The target was a peptidase inhibitor from Streptomyces, or possibly one domain of it: MNIRSNVRQRLALTAAAAAAAGGLALAPAAGAFAAPAPTQHGSVTLQRAPGNCPRGYLCVYPKPNYKGTPKKVAGNNRDLRRYGGAFSHPWSAFNNGTRCNVTVYERPNYRGGHAKLNRGTGWTYIGGNIMTIYSNKWC

The starting design was a helical minibinder of 80 residues: DDEREGHVDFFRFALRYMRRELRELEREAGRSESRERVAERAERLLEEFERAFRAYREGKSDDADRVFRLLKQFHEVSAE

This is the structural model for those sequences.
Amino acid sequence: MNIRSNVRQRLALTAAAAAAAGGLALAPAAGAFAAPAPTQHGSVTLQRAPGNCPRGYLCVYPKPNYKGTPKKVAGNNRDLRRYGGAFSHPWSAFNNGTRCNVTVYERPNYRGGHAKLNRGTGWTYIGGNIMTIYSNKWC
Amino acid sequence: DDEREGHVDFFRFALRYMRRELRELEREAGRSESRERVAERAERLLEEFERAFRAYREGKSDDADRVFRLLKQFHEVSAE
């Protein structure tokens, strides 16, 4: 029996229709990086930290969108498994650190799959079983 | 900027997860029409995620929330 996947191939929906609407960009490409006036970073888009995430902390939540009581850690941690809870099943996370980005790792001792979470930003949906956060290292 | 860089790093992680999960769903698709429909929906969501992620990564979109929503939708379908 033929697999239905062949039918889906004819729907290689290029973003052609969507791309047609996006063409009116204000020519930002020309020297777009060259705005020398602002500070070198963060002048712009830092998110407001959730109220229950103290400054200096990485906060990992049991629900999307920074909901629920977070697990909170400062500094480098080689083994977050001892804290349990949201580190095993993270649903959202926010970096309220004061100086630099934090890298989170799926395994203890800074090993395994990893991702960098920039200072003053967060991931609103991680999914609970998509990732674990078993170690973290700042900078 | 910094927010985009961090989101992109996570979305790459999520994309590896989604590709692995779709392979599992496609192996299960032969068990029933219901499982086949789940795999088909998950595949469509992954394709949408890839397009939205690429646009976001390339600076053609600032809509990180849409990329997160597509991940959420895929995650929910894969758990059916």

The site spanned the target's strand residues W91, H114 to L117 and T121 to W123, together with loop residues including E106, N118, Y125, I126, I130 and M131. The binder's first helix lay along it, with D9 hydrogen-bonded to the backbone of target K116 and with F10 and F13 on the largely nonpolar surface around target M131. The binder's third helix brought F68, L71, K72 and H75 against target Y125. All structures here were computed, so every effect on binding is a prediction rather than a measurement.

Trial 1 swapped G to F at position 6, and compared with the running best, still the starting design, the binder showed a large loss of predicted affinity. The glycine, in the first helix, had hydrogen-bonded through its backbone to target W123. The variant could not be placed reliably, and I suspect a rigid ring was too bulky for so close an approach.

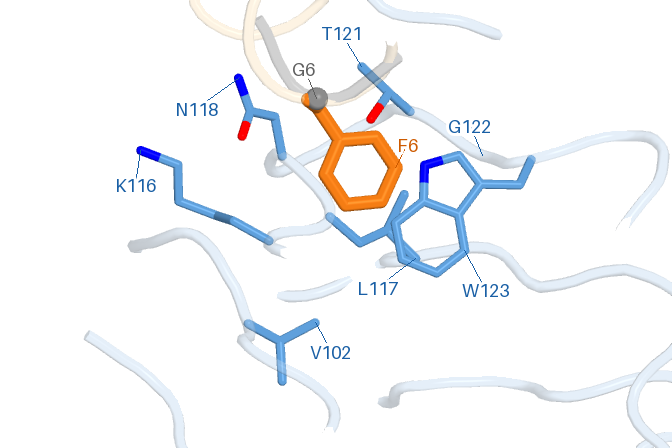
G to F at position 6, overlaid on the earlier pose near target L117, T121 and W123, with the old side chain gray, the new one orange and target residues blue. Only one of the repeated predictions is pictured each time, with dashes for its possible hydrogen bonds; a bond that most other predictions lack is treated as absent in the text.

Trial 2 combined H to I at position 7 with K to Y at position 72, and binding was presumably much reduced. Binder H7 had hydrogen-bonded to the backbone of target G122, which an isoleucine side chain cannot do, while binder K72 had rested against target Y125. No dependable pose emerged, and either swap could have been responsible.

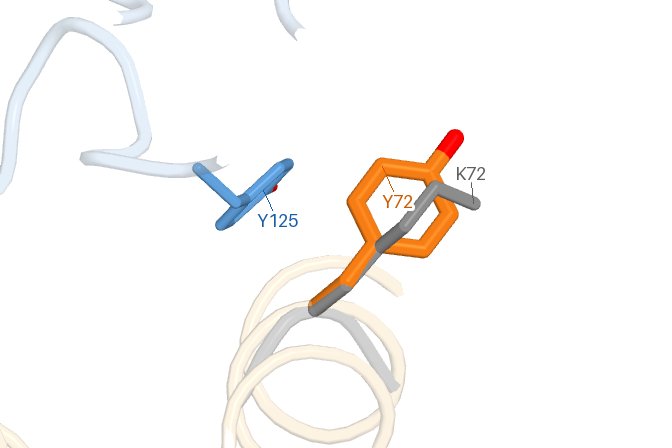
K to Y at position 72, overlaid on the earlier pose beside target Y125.

With F to K at position 13 and Y to H at position 17, in trial 3, the complex was expected to form far less readily. Both original rings, on the first helix, had covered target I130, and binder F13 also reached target E106, G113 and M131. The variant's placement was uncertain. A charge and a smaller polar ring probably made a poor cover for this greasy patch.

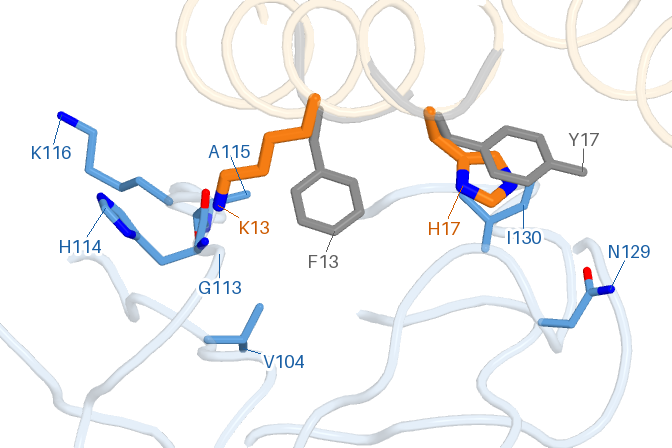
F to K at position 13 and Y to H at position 17, overlaid on the earlier pose near target G113, H114 and I130.

For trial 4, E to R at position 36, the model gave severely impaired binding. Neither residue, out on the second helix, made lasting contact with the target. Yet the pose moved, binder E5 lost its packing and salt bridge with target K116, and binder H75 came off target W91. The charge reversal may have acted indirectly, though the contacts did not show how.

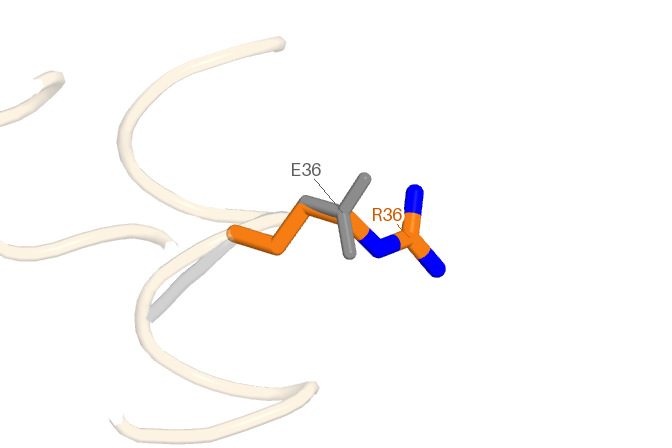
E to R at position 36, with the old binder overlaid on the new pose and no target residue close enough to draw.

In trial 5, D to Y at position 9 and K to V at position 72 strongly disfavored binding in the model. Binder D9 had lain against target A115 and bonded to the K116 backbone, and binder K72 had touched target Y125. The binder adopted a different pose in which neither replacement stayed in touch with the target, so both helices had given up a foothold.

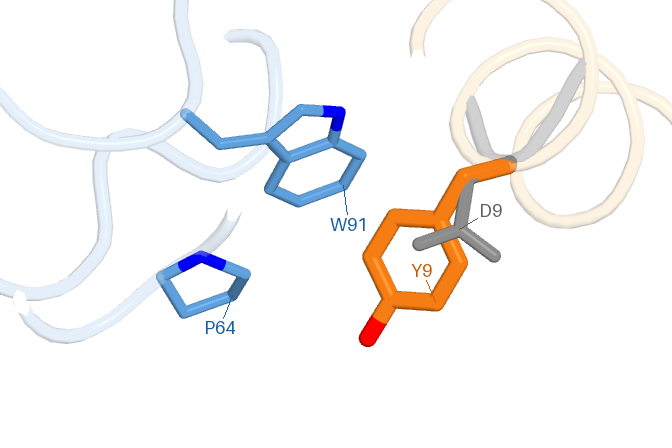
D to Y at position 9, with the old binder overlaid on the new pose near target P64 and W91.

Trial 6 paired D to A at position 9 with E to Q at position 36, and predicted affinity fell far below that of the running best. The alanine only grazed target A115 and K116, and had no carboxylate to bond with the strand's backbone. The pose shifted, and binder E5 stopped packing against target K116. Losing the aspartate was a plausible cause, but position 36, although still away from the target, had already proved sensitive.

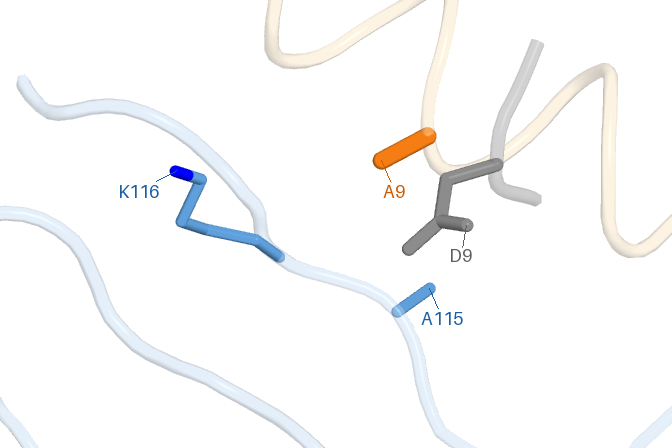
D to A at position 9 beside target A115 and K116.

Trial 7 applied E to L at position 36 and A to M at position 39, and binding was presumably greatly weakened. Neither original residue, both on the second helix, had a regular partner on the target, and the variant gave no trustworthy pose. The contacts offered no explanation, although every replacement of binder E36 had removed a negative charge and accompanied a large predicted loss.

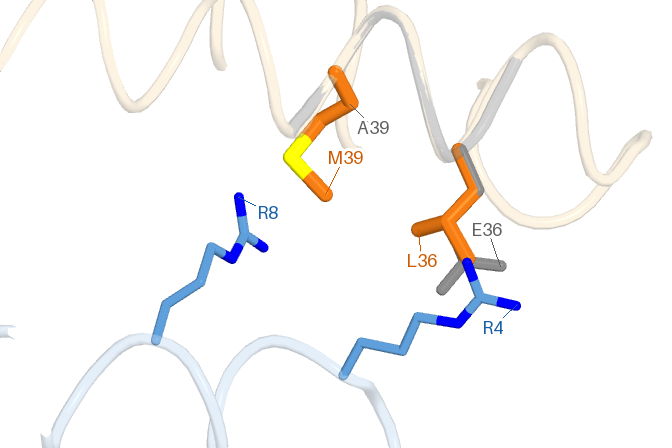
E to L at position 36 and A to M at position 39, overlaid on the earlier pose near target R4 and R8.

Given Y to W at position 17, in trial 8, the complex was expected to form more readily. Tryptophan leaned on target I130 just as tyrosine had, with some movement of the pose. Its broader indole probably covered the isoleucine's branched side chain more fully. The swap was carried forward into a new running best.

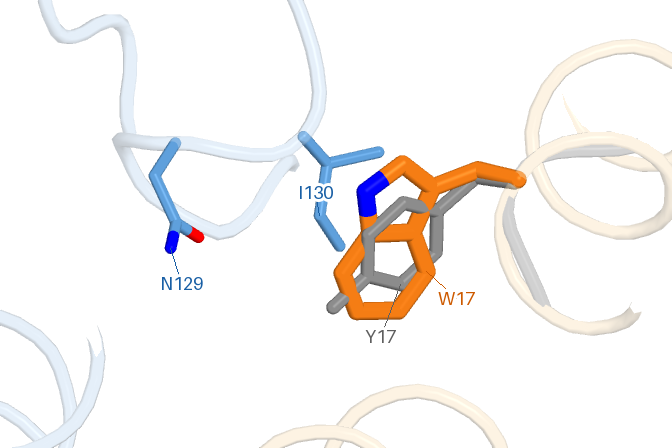
Y to W at position 17, with the old binder overlaid on the new pose near target N129 and I130.

For trial 9, F to Y at position 10 with E to R at position 21, modeled binding was essentially unaltered. The new tyrosine kept the ring's contacts with target W123, I126 and M131 and, in a shifted pose, added a hydrogen bond to the backbone of target Y125. Position 21 stayed clear of the target. The bond may only have repaid the cost of taking a hydroxyl out of water, and neither swap was kept.

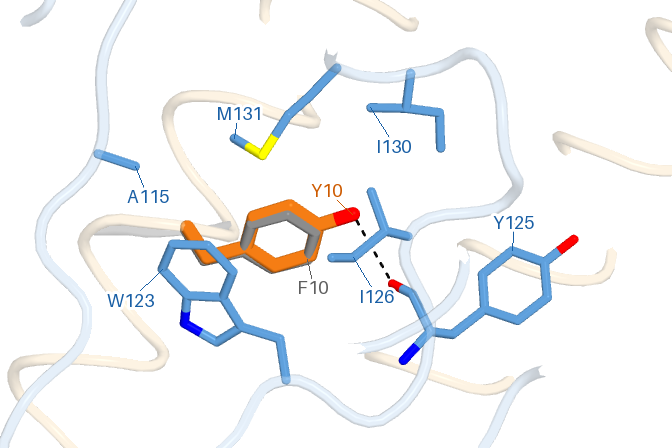
F to Y at position 10, with the old binder overlaid on the new pose near target W123, Y125, I126 and M131.

In trial 10, F to Y at position 68 and E to Q at position 80 favored binding in the model. Binder Y68, on the third helix, met target W123 and Y125 as the phenylalanine had, while the terminal residue 80 remained off the interface. As the pose adjusted, binder F10 gained contact with target Y125 and binder E5 lost its salt bridge to target K116. Better nesting of the aromatic rings might explain the gain, but neither swap was tested alone. Both entered the running best.

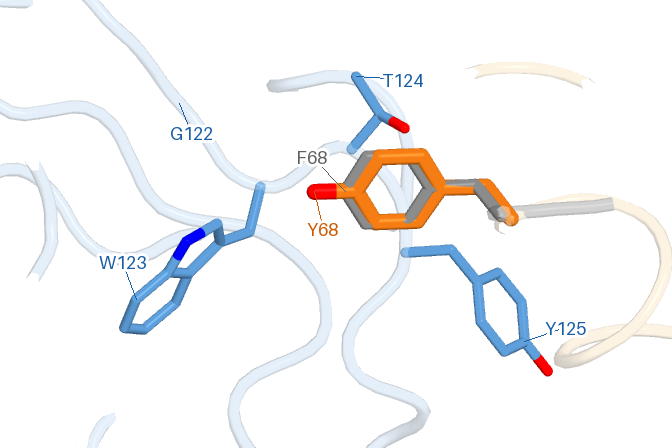
F to Y at position 68 near target W123, T124 and Y125.

Trial 11 swapped E to D at position 3, and the binder showed lower predicted affinity than the running best. Near the start of the first helix, the glutamate had hydrogen-bonded to target Q47 and touched T121. Aspartate kept only the T121 contact, and the pose moved. Being a methylene shorter, it perhaps held the same charge in a less suitable place.

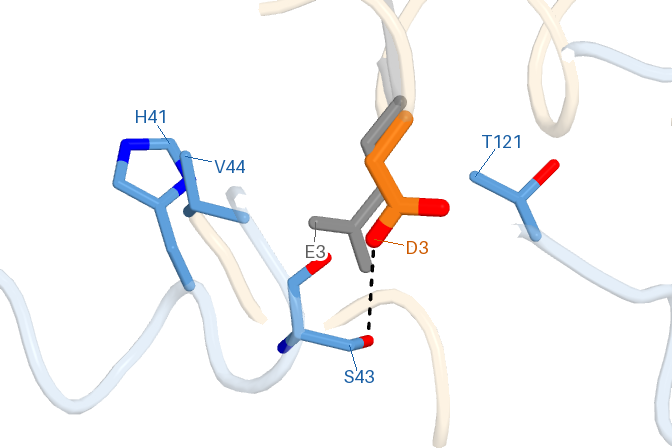
E to D at position 3, with the old binder overlaid on the new pose near target S43, V44 and T121.

With F to L at position 13 applied in trial 12, binding was presumably maintained. Leucine kept target G113 and M131, gave up E106 and I130, and picked up H114. In the shifted pose, binder R16 formed a salt bridge with target E106, which may have offset the lost packing. A ring was apparently not essential here, but the running best retained its phenylalanine.

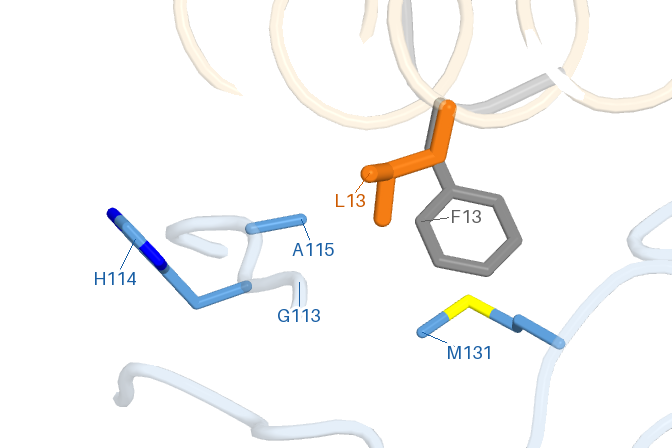
F to L at position 13, with the old binder overlaid on the new pose near target G113, H114 and M131.

After G to K at position 6 and F to M at position 10, in trial 13, the complex was expected to form less readily. The lysine lay against target L117, T121 and W123, adding hydrogen bonds to T121 and the G122 backbone. Methionine kept target W123, I126 and M131 but lost Y125.

The pose also shifted, so that binder R16 bonded to target E106 and the I130 backbone, and binder W17 reached target N129. Meanwhile binder D2 lost its bond to target N118, binder E3 left target T121, and binder F13 left target I130. The new contacts seemingly did not compensate for unseating the old ones.

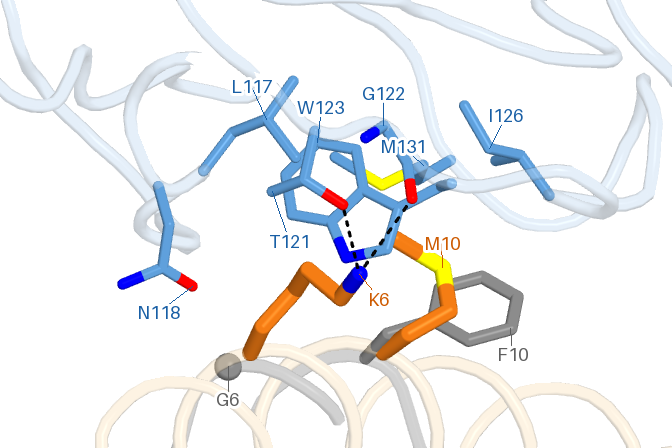
G to K at position 6 and F to M at position 10, with the old binder overlaid on the new pose near target L117, T121, W123 and M131.

For trial 14, F to Y at position 13 with W to M at position 17, the model gave heavily impaired binding. The tyrosine hydrogen-bonded to target E106 and sat against G113, H114, A115 and M131, but no longer reached I130. Methionine still touched I130, though with a narrower side chain. Binder H75 also lost its hydrogen bonds to target Y125 and N129, so thinner coverage of I130 may have loosened the hold on that whole loop.

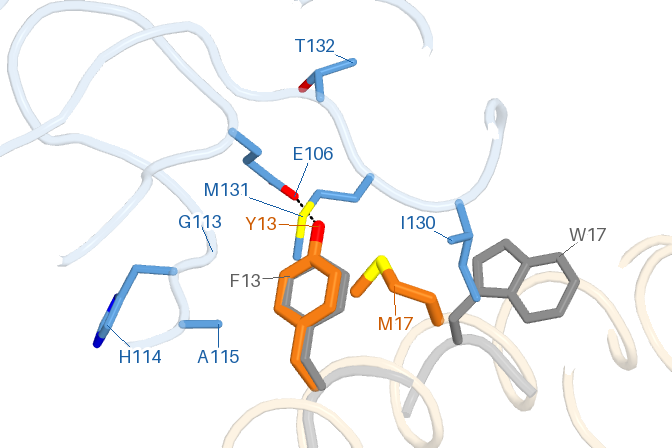
F to Y at position 13 and W to M at position 17 near target E106, G113, I130 and M131.

In trial 15, G to K at position 6 and K to D at position 72 were predicted to disfavor binding strongly. The model found no convincing placement. A long side chain again occupied the close approach to target W123, while a short acid replaced the lysine whose methylenes had probably lain on target Y125. Either could have hurt.

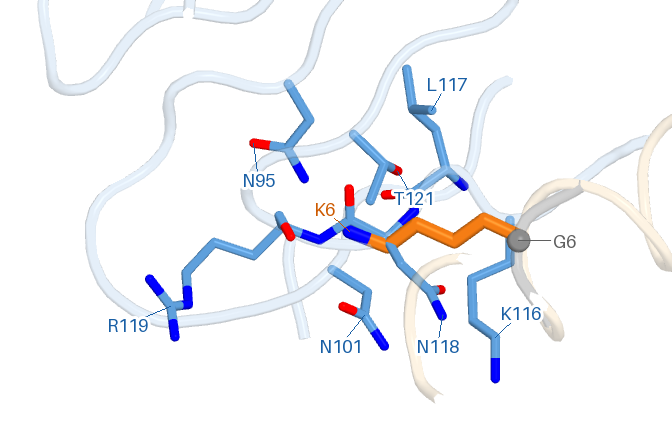
G to K at position 6, overlaid on the earlier pose near target K116, L117, N118 and T121.

Trial 16 combined G to S at position 6 with F to Y at position 13, and the binder gained predicted affinity over the running best. Serine preserved the backbone bond to target W123, touched L117, and hydrogen-bonded to T121 and the N118 backbone. It seemed small enough to fit where phenylalanine and lysine had fared poorly. The tyrosine bonded to target E106, this time keeping I130 along with G113 and M131.

Elsewhere, binder E5 gained a hydrogen bond to target N118, while packing was lost between binder E3 and target T121, binder Y68 and target W123, and binder H75 and target Y125. The contrast with trial 14 suggested that the value of Y13 depended on its neighbors. Both swaps were carried forward, and the credit could not be divided.

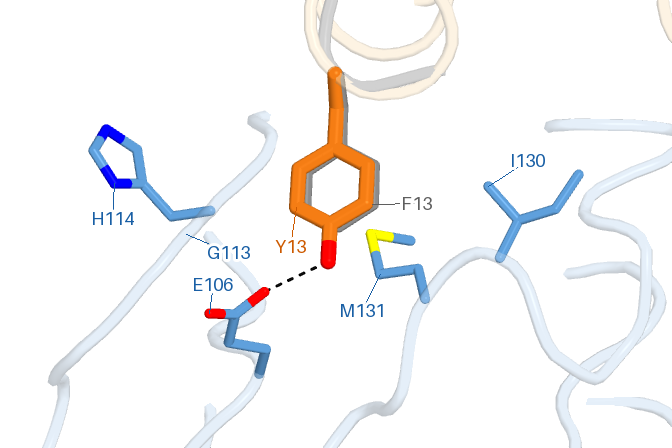
F to Y at position 13, with the old binder overlaid on the new pose near target E106, G113, I130 and M131.

With E to S at position 3 and E to R at position 21, in trial 17, binding was presumably maintained. By now binder E3 only brushed target Q47 and T121, so serine, which grazed T121, probably had little to lose. Position 21 again had no regular partner, and the running best stood.

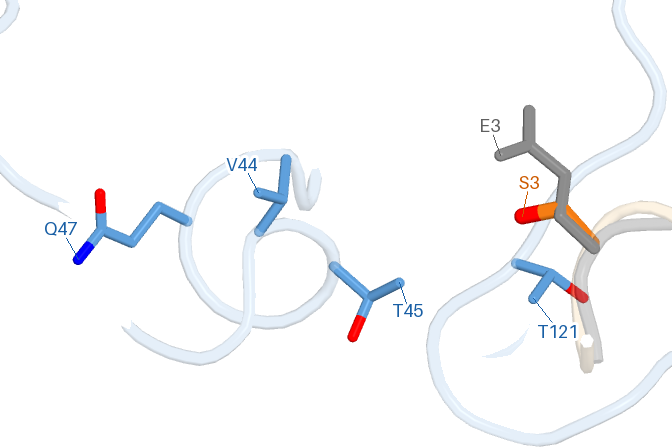
E to S at position 3 near target V44, T45, Q47 and T121.

The best design overall came from trial 16, with a confidently modeled interface and far better predicted binding than the start. It carried G to S at position 6, F to Y at positions 13 and 68, Y to W at position 17, and E to Q at position 80: DDERESHVDFFRYALRWMRRELRELEREAGRSESRERVAERAERLLEEFERAFRAYREGKSDDADRVYRLLKQFHEVSAQ

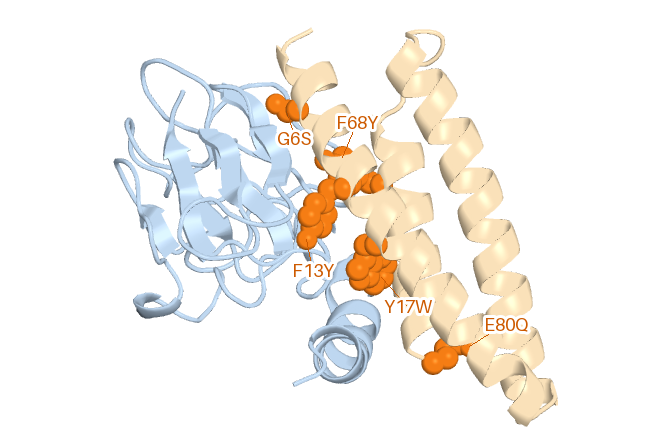
The whole final complex, with the target pale blue, the binder pale orange and the side chains that differ from the start as orange spheres.

Taken together, the predictions favored a first helix that met the target's strands with small polar groups: serine at binder position 6, by target N118 and T121, and aspartate at 9, on the K116 backbone. Further along, they favored hydrophobic bulk, with an aromatic ring at 10 against target W123, I126 and M131, and tryptophan at 17 over target I130. Position 13 tolerated leucine, while tyrosine reached target E106 and did well in the company of S6 and W17. On the third helix, binder Y68, L71 and K72 held target Y125, and H75 hydrogen-bonded to Y125, G127 and N129, although L71 and H75 were never varied.

The predictions argued against large side chains at binder position 6, thinning the cover over target I130, and shortening binder E3 while it still reached target Q47. They also argued against replacing binder D9 or K72, though only on the evidence of paired swaps. Even away from the interface they favored keeping binder E36, for reasons the contacts never explained.